# Reading an antibody interface with a bacterial retroviral-type aspartyl protease

We begin with an antibody Fv whose heavy and light chains both rest against the target, a retroviral-type aspartyl protease from bacteria.

The target sequence: MGRIFKEIEIEGQPAMALFDSGATYTYVRSPLVSNAARKSVARPVHVLLGGKDVEIRELCIVDGKIEGLDFFTDAVPLDEIGQADGHKLDAIIGATTMEHWEIKLDPKNLELDLEGLKRREFTEF

The starting design: VH: QVQLVQSGAEVKKPGASVKVSCKASGYTFTKFFIHWVRQAPGQGLEWMGRIDPEQGGTKYAPRLQDRVTMTRDTSTSTVYMELSSLRSEDTAVYYCARGYKEDQDYYDYWGQGTTVTVSS VL: DVVMTQSPLSLPVTLGQPASISCKSSQSLRRLLLPEDLNWFQQRPGQSPRRLIYEVSNRDSGVPDRFSGSGSGTDFTLKISRVEAEDVGVYYCMQSVTKRWTFGQGTRLEIK

In silico complex, binder last:
Amino acid sequence: MGRIFKEIEIEGQPAMALFDSGATYTYVRSPLVSNAARKSVARPVHVLLGGKDVEIRELCIVDGKIEGLDFFTDAVPLDEIGQADGHKLDAIIGATTMEHWEIKLDPKNLELDLEGLKRREFTEF
Amino acid sequence: QVQLVQSGAEVKKPGASVKVSCKASGYTFTKFFIHWVRQAPGQGLEWMGRIDPEQGGTKYAPRLQDRVTMTRDTSTSTVYMELSSLRSEDTAVYYCARGYKEDQDYYDYWGQGTTVTVSS
Amino acid sequence: DVVMTQSPLSLPVTLGQPASISCKSSQSLRRLLLPEDLNWFQQRPGQSPRRLIYEVSNRDSGVPDRFSGSGSGTDFTLKISRVEAEDVGVYYCMQSVTKRWTFGQGTRLEIK
Repeated sequence: MGRIFKEIEIEGQPAMALFDSGATYTYVRSPLVSNAARKSVARPVHVLLGGKDVEIRELCIVDGKIEGLDFFTDAVPLDEIGQADGHKLDAIIGATTMEHWEIKLDPKNLELDLEGLKRREFTEF
Repeated sequence: QVQLVQSGAEVKKPGASVKVSCKASGYTFTKFFIHWVRQAPGQGLEWMGRIDPEQGGTKYAPRLQDRVTMTRDTSTSTVYMELSSLRSEDTAVYYCARGYKEDQDYYDYWGQGTTVTVSS
Repeated sequence: DVVMTQSPLSLPVTLGQPASISCKSSQSLRRLLLPEDLNWFQQRPGQSPRRLIYEVSNRDSGVPDRFSGSGSGTDFTLKISRVEAEDVGVYYCMQSVTKRWTFGQGTRLEIK
């Protein structure tokens, strides 16, 4: 029903993020990841993002924090991501990132279930 | 032609600081990260952190972030790693290594290592 | 953090015989659209580490073809088809999928 927006950290910077289980990939605004390593994909992929064709030619690895909990992800750098529901977006957190970190959506309450992320951050030693 | 040349061995007392240099040559200094890795006697490799020489951005290992500082001087193509509040457990060989930053053909290059001995 | 676990930690091998080293990660290293960034390093006595294999299975320039890497996800293997005297040293796997390099504990290869 409702969309879940959270201010998170990406590369140590505040970022307004949309958590979108309908997006396969994670997207970030390029200025936030100017210091991240980048790698070209061998075969660029085309996706629809907000009804527009986006060609995925490169990825970067970013570090982030959600409510103080660390995560990392491959992300598609884009110059602009746009707006949703009046929020100017710095990132879209996609399904594969959420699956990897076991981040679950509660759209009814507009909340994230971060118990999976909490377990992965603290149980690996 | 690519070389990473490190400063010489250091002997330090507990509580002091050490600053190791790594001078890069034979490539475009700002196009690659520089990582620091240490190895205590008889032990494995421990990553300490890395620096982006272009903008000076750093990422440190959480265990060390309160004590380690990495800087660079682009005019001399040199990276520095400083470790403060030294303990005997910091006795190790310290390596700098070039890491990729962007898609380009690159090969693995490591400095020769710098032995730091911390003893009373 | 991702933890890399190697086995065995000590590997005595007869000259000319094969050797195999296992590396396991605490999290999947799989990436969308990119190969896993899993590397193998060799450190000969008294020397700096040298990368042998990058992205799971690609040999670096000048690395003999008796070295090969394989695996995916959480399980990776370095093989030496015929061990030579110059292969003595410690072998490390390392992941660089995150911005942090994480090494395995090392496997000491010795000629018996």

Every structure and outcome here comes from computation, and no affinity has been measured. Numbering runs sequentially along each chain, and "heavy" and "light" always mark binder residues.

Light Leu32, Leu33 and Leu34, in CDR-L1, cover a largely hydrophobic patch around target Tyr25, Val41 and Leu59. Heavy CDR-H3 runs beside the target strand from Arg38 to Ser40, while CDR-H2 meets the loop at target Asn35. Salt bridges reach target Glu11, Lys39, Asp63 and Asp74. We compare each trial with the current lead, the best design up to that point.

## Trial 1: light D37E

With light D37E, in CDR-L1, the modelled interaction gets much stronger. The aspartate has no consistent contact with the target, whereas the glutamate just reaches target Lys39. Elsewhere, light Lys99 settles against target Ala37, and light Arg31 comes off target Ile61.

An extra methylene plausibly brings the negative charge nearer the lysine, though so faint a contact hardly explains the whole gain. We carry this substitution forward.

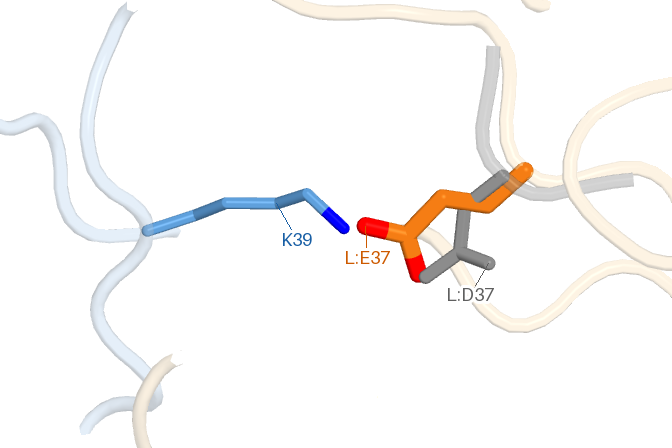
Light D37E beside target Lys39, with the old side chain in gray, the new one in orange and the target in blue. Here and below, any dashes link polar atoms that lie close in one sampled model; the text follows the consensus of the predictions, so the two can differ.

## Trial 2: heavy K101Y

Heavy K101Y, in CDR-H3, makes the modelled interaction much weaker. The lysine's backbone hydrogen-bonds to the backbone of target Arg38; with tyrosine, the binder cannot be placed reliably.

Tyrosine has the same backbone atoms, so why should it matter? Perhaps lysine's long, flexible, charged side chain helps the loop sit correctly against the strand. We keep the current lead.

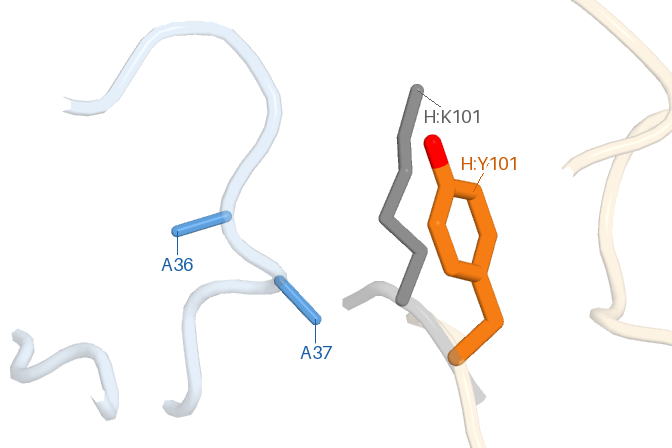
Heavy K101Y with target Ala36 and Ala37.

## Trial 3: light L34R

Next comes light L34R, in CDR-L1, and the modelled interaction becomes far weaker. Leucine nestles among target Lys39, Val41 and Leu59, while the arginine variant yields no trustworthy arrangement to inspect.

A likely difficulty is that arginine brings a positive charge into a greasy site that already has a lysine at its edge. The leucine stays.

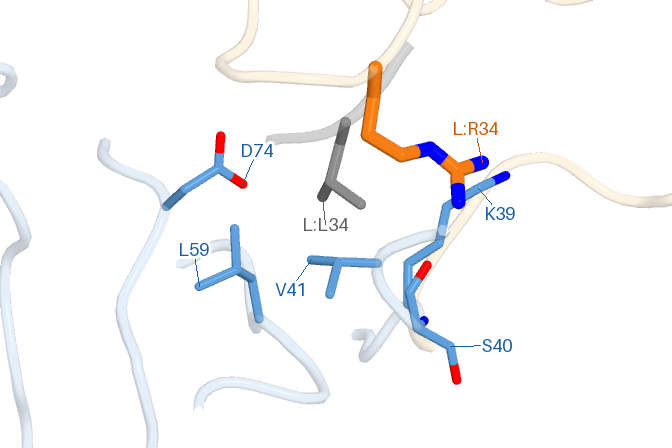
Light L34R laid onto the earlier design's pose, near target Lys39, Val41, Leu59 and Asp74.

## Trial 4: light K99G

Light K99G, in CDR-L3, gives a stronger modelled interaction. In the current lead, the lysine lies against target Ala37; the glycine only grazes target Ile61. Heavy Arg50 and the backbone of heavy Thr58 gain hydrogen bonds to target Asn35, while heavy Asp103 gives up its hydrogen bonds to target Ser40 and its packing against Lys39.

Removing a long side chain may let the binder settle toward the Asn35 loop, so the benefit could lie away from the substitution itself. This variant becomes the current lead.

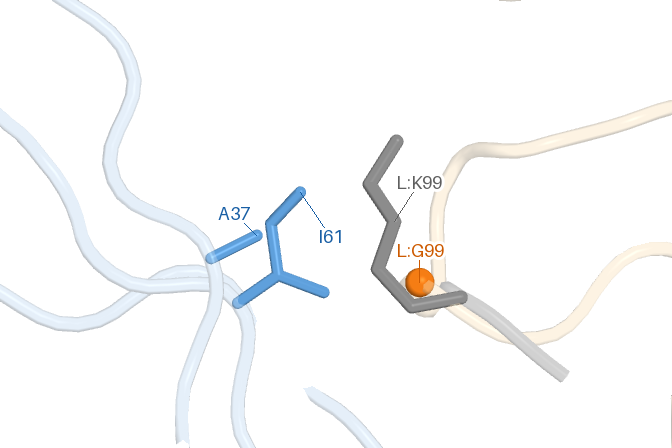
Light K99G with target Ala37 and Ile61.

## Trial 5: heavy R50Q + light E55A

Under heavy R50Q + light E55A, the modelled interaction gets much weaker. Heavy Arg50, in CDR-H2, hydrogen-bonds to the backbone and side chain of target Asn35, which glutamine scarcely reaches. Light Glu55, in CDR-L2, forms a salt bridge with target Lys39, and alanine offers no lasting contact in its place.

Hydrogen bonds from heavy Thr58 and light Gln27 also disappear, and new packing at target Ala36 and Phe72 apparently cannot compensate. We cannot divide the loss between the substitutions, and we adopt neither.

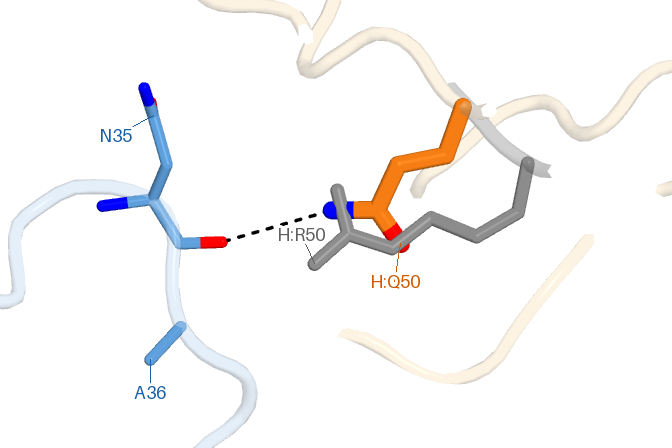
Heavy R50Q with target Asn35 and Ala36.

## Trial 6: heavy K101S

Heavy K101S leaves the modelled interaction far weaker. The backbone hydrogen bond to target Arg38 vanishes, and serine finds no stable partner. Neighbouring heavy Tyr100 loses contacts with target Arg38 and Lys39, although heavy Glu102 gains a hydrogen bond to the backbone of target Ser40.

Since a small side chain and a bulky aromatic both fare poorly, crowding alone is an unlikely explanation. Lysine may support the loop's alignment with the strand, and we retain it.

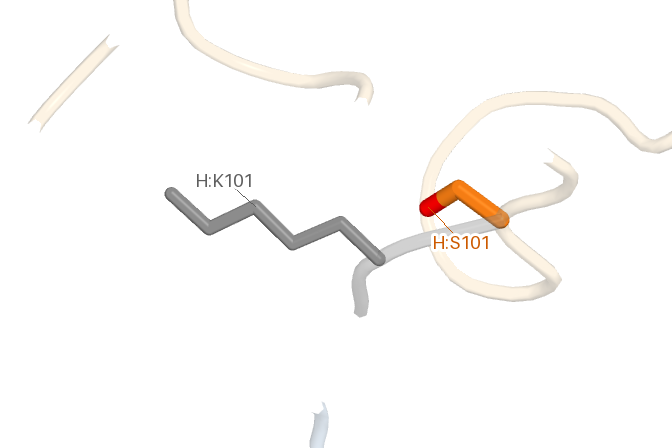
Heavy K101S, with the old binder laid onto the new pose and no target residue near enough to draw.

## Trial 7: light L33N

When we make light L33N, the modelled interaction gets weaker. In the current lead, this leucine touches target Tyr25, Val41, Val45 and Leu59. Asparagine trades that packing for a hydrogen bond to Tyr25.

An amide is costly to remove from water, and the new bond probably does not repay the lost hydrophobic burial. The current lead stands.

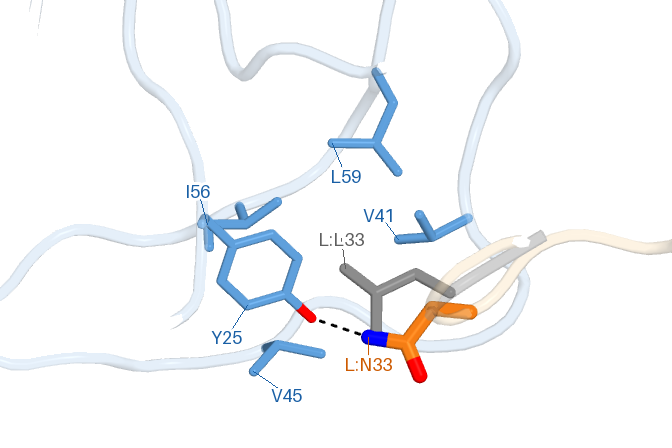
Light L33N among target Tyr25, Val41, Val45, Ile56 and Leu59.

## Trial 8: light Q27W

Light Q27W, in CDR-L1, leaves the modelled interaction about the same. Glutamine rests against target Phe72 and Trp101 and hydrogen-bonds to His100. Tryptophan lies against these residues and reaches target Arg120, but lacks the hydrogen bond. Heavy Tyr100 also picks up contact with target Ala37.

Broader packing seems to balance the lost polar contact. We stay with glutamine.

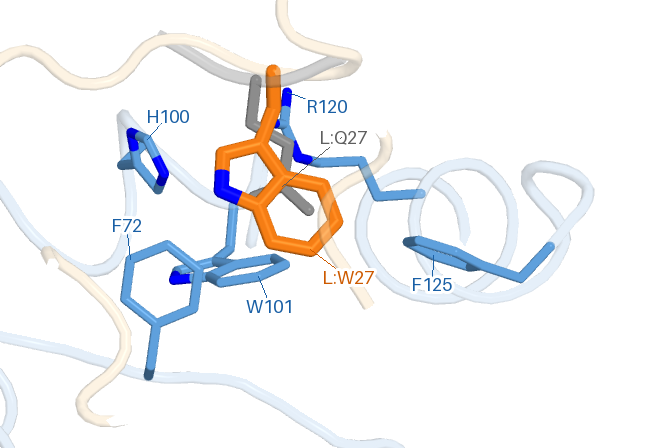
Light Q27W with target Phe72, His100, Trp101 and Arg120.

## Trial 9: light R100P

With light R100P, in CDR-L3, the modelled interaction turns much weaker. The arginine forms a salt bridge with target Asp63, and the proline variant has no dependable predicted placement.

Proline removes the charge and restricts the backbone, and either effect could be responsible. Arginine remains.

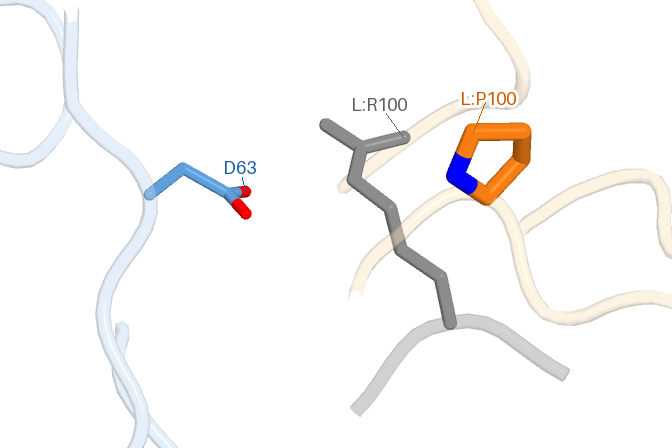
Light R100P laid onto the earlier design's pose, beside target Asp63.

## Trial 10: light L32G + L33Y

The pair light L32G + L33Y produces a far weaker modelled interaction. Light Leu32 sits against target Tyr25 and Thr96, whereas glycine merely brushes target Asp74. At light position 33, tyrosine keeps the leucine's contacts with target Tyr25 and Leu59 but loses Val41 and Val45. Light Gln27 also loses contacts with target Phe72 and His100.

Glycine may loosen the loop, and the flat ring may fit the patch poorly, but this trial cannot separate those effects. Neither substitution is kept.

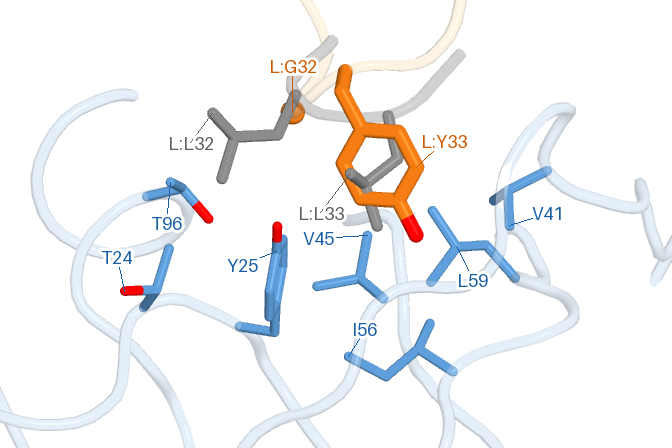
Light L32G + L33Y with target Tyr25, Val41, Val45, Leu59 and Thr96.

## Trial 11: light L34W

After light L34W, the modelled interaction is weaker. Like leucine, tryptophan touches target Lys39 and Leu59, but it leaves Val41 and spreads across Ala37, Arg38, Cys60 and Ile61. Heavy Tyr100 and Asp103 gain contacts too.

However, the salt bridges from light Arg31 to target Asp74 and from light Glu55 to target Lys39 break. The large ring probably gains its surface at the expense of these pairs. Taken with the arginine result, this suggests a site suited to a moderately sized hydrophobe, and leucine stays.

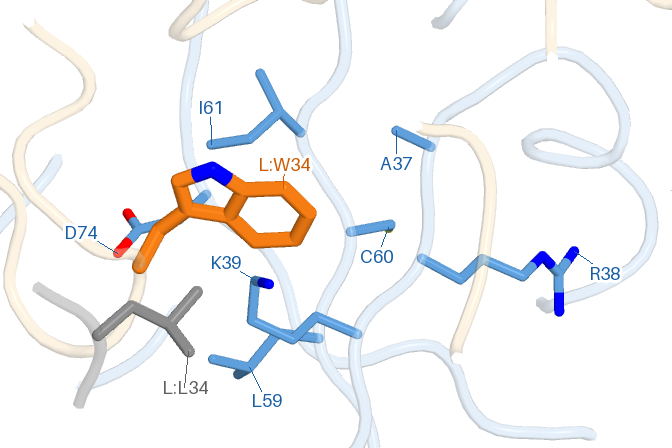
Light L34W with target Ala37, Arg38, Lys39, Leu59, Cys60, Ile61 and Asp74.

## Trial 12: heavy D52Y

Heavy D52Y, in CDR-H2, leaves the modelled interaction essentially unchanged. Aspartate and tyrosine alike only skim target Ser34 and Asn35. Heavy Gln55 gains a hydrogen bond to target Ser34, and heavy Lys101 to the backbone of Ser34 and Ala36, while heavy Thr58 loses its bond to target Asn35.

This looks like a peripheral position where rearranged hydrogen bonds bring little net benefit. We continue with the current lead.

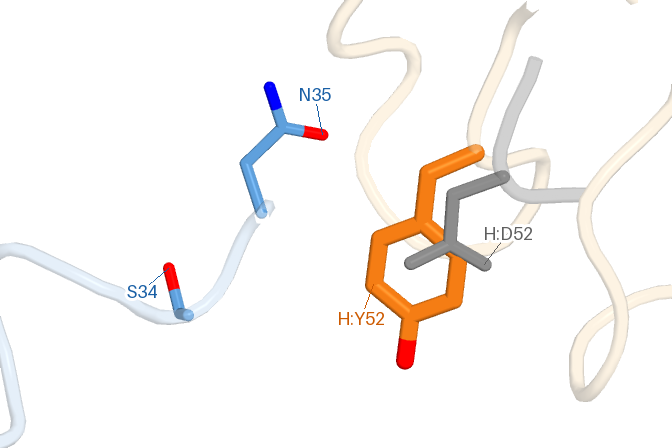
Heavy D52Y with target Ser34 and Asn35.

## Trial 13: heavy Y107E + light L32P

Together, heavy Y107E + light L32P make the modelled interaction stronger. Heavy position 107, in CDR-H3, has no persistent target contact with either side chain. Light Pro32 rests against target Tyr25 and Thr96, just as leucine does.

The differences lie nearby. Heavy Asp103 gains a backbone hydrogen bond to target Arg38 as heavy Tyr100 loses its own bond there, and both heavy Asp103 and light Pro35 close in on target Lys39. Proline may stiffen CDR-L1 while preserving its packing, and glutamate may shift CDR-H3. We cannot credit either alone, so both go forward.

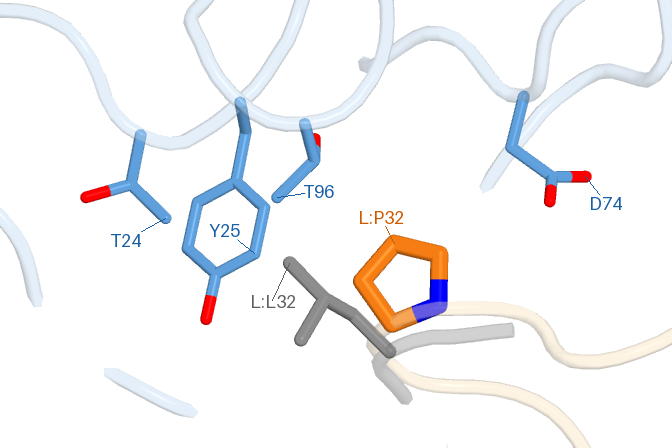
Light L32P with target Thr24, Tyr25, Asp74 and Thr96.

## Trial 14: heavy Y106L

With heavy Y106L, in CDR-H3, the modelled interaction holds roughly steady. Tyrosine makes only glancing contact with target Lys39, and leucine makes none that persists. Light Gln27 also slips off target Phe72.

The ring appears to contribute little, but replacing it brings no clear gain, so the current lead is unchanged.

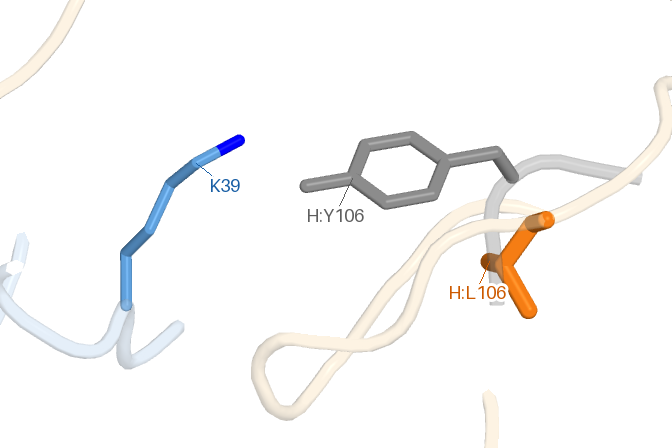
Heavy Y106L near target Lys39.

## Trial 15: heavy K59T + light R31H

Combining heavy K59T + light R31H makes the modelled interaction much weaker. Heavy Lys59, in CDR-H2, forms salt bridges with target Glu11 and Asp63. Light Arg31, in CDR-L1, pairs with target Asp74 and leans on Ile61. The variant's placement is too uncertain for us to read new contacts.

Threonine is short and neutral, and histidine is mostly uncharged at neutral pH, so lost charge pairing is a reasonable inference. Each substitution's share is unknown, and neither is retained.

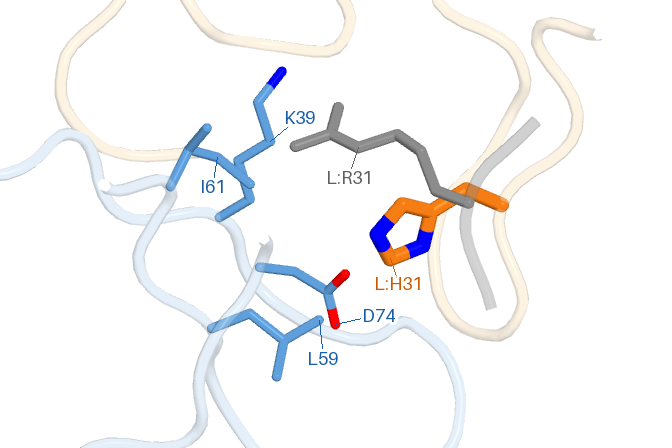
Light R31H with target Lys39, Leu59, Ile61 and Asp74.

## Light L32P + D37E + K99G with heavy Y107E

The best design overall is the one from trial 13, carrying light L32P + D37E + K99G and heavy Y107E. Its modelled interaction is much stronger than that of the start, and its interface is predicted with confidence. Here light Glu37 forms a full salt bridge with target Lys39.

Its sequence: VH: QVQLVQSGAEVKKPGASVKVSCKASGYTFTKFFIHWVRQAPGQGLEWMGRIDPEQGGTKYAPRLQDRVTMTRDTSTSTVYMELSSLRSEDTAVYYCARGYKEDQDYEDYWGQGTTVTVSS VL: DVVMTQSPLSLPVTLGQPASISCKSSQSLRRPLLPEELNWFQQRPGQSPRRLIYEVSNRDSGVPDRFSGSGSGTDFTLKISRVEAEDVGVYYCMQSVTGRWTFGQGTRLEIK

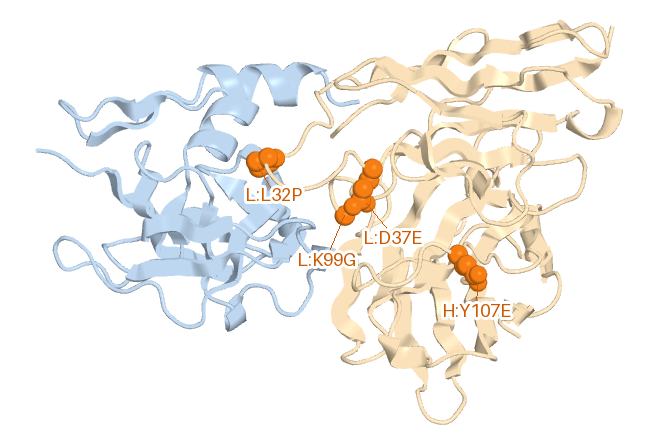
The whole final complex, with the target in pale blue, the binder in pale orange and the side chains that differ from the start as orange spheres.

So what does this target want? The predictions favor compact hydrophobic side chains over the patch around target Tyr25, Val41 and Leu59: leucines at light 33 and 34, with proline or leucine at light 32. Around them, they favor complementary charges. Light Glu37 and Glu55 meet target Lys39, light Arg31 meets Asp74, light Arg100 meets Asp63, and heavy Lys59 meets Glu11 and Asp63.

They also favor lysine at heavy 101, where the backbone pairs with target Arg38, hydrogen bonds from CDR-H2 to target Asn35, and glycine over lysine at light 99. They discourage polar or oversized replacements for light Leu33 and Leu34, and changes that strip away the surrounding salt bridges. Added aromatic bulk at light 27 or heavy 52 is tolerated, but brings no clear predicted gain.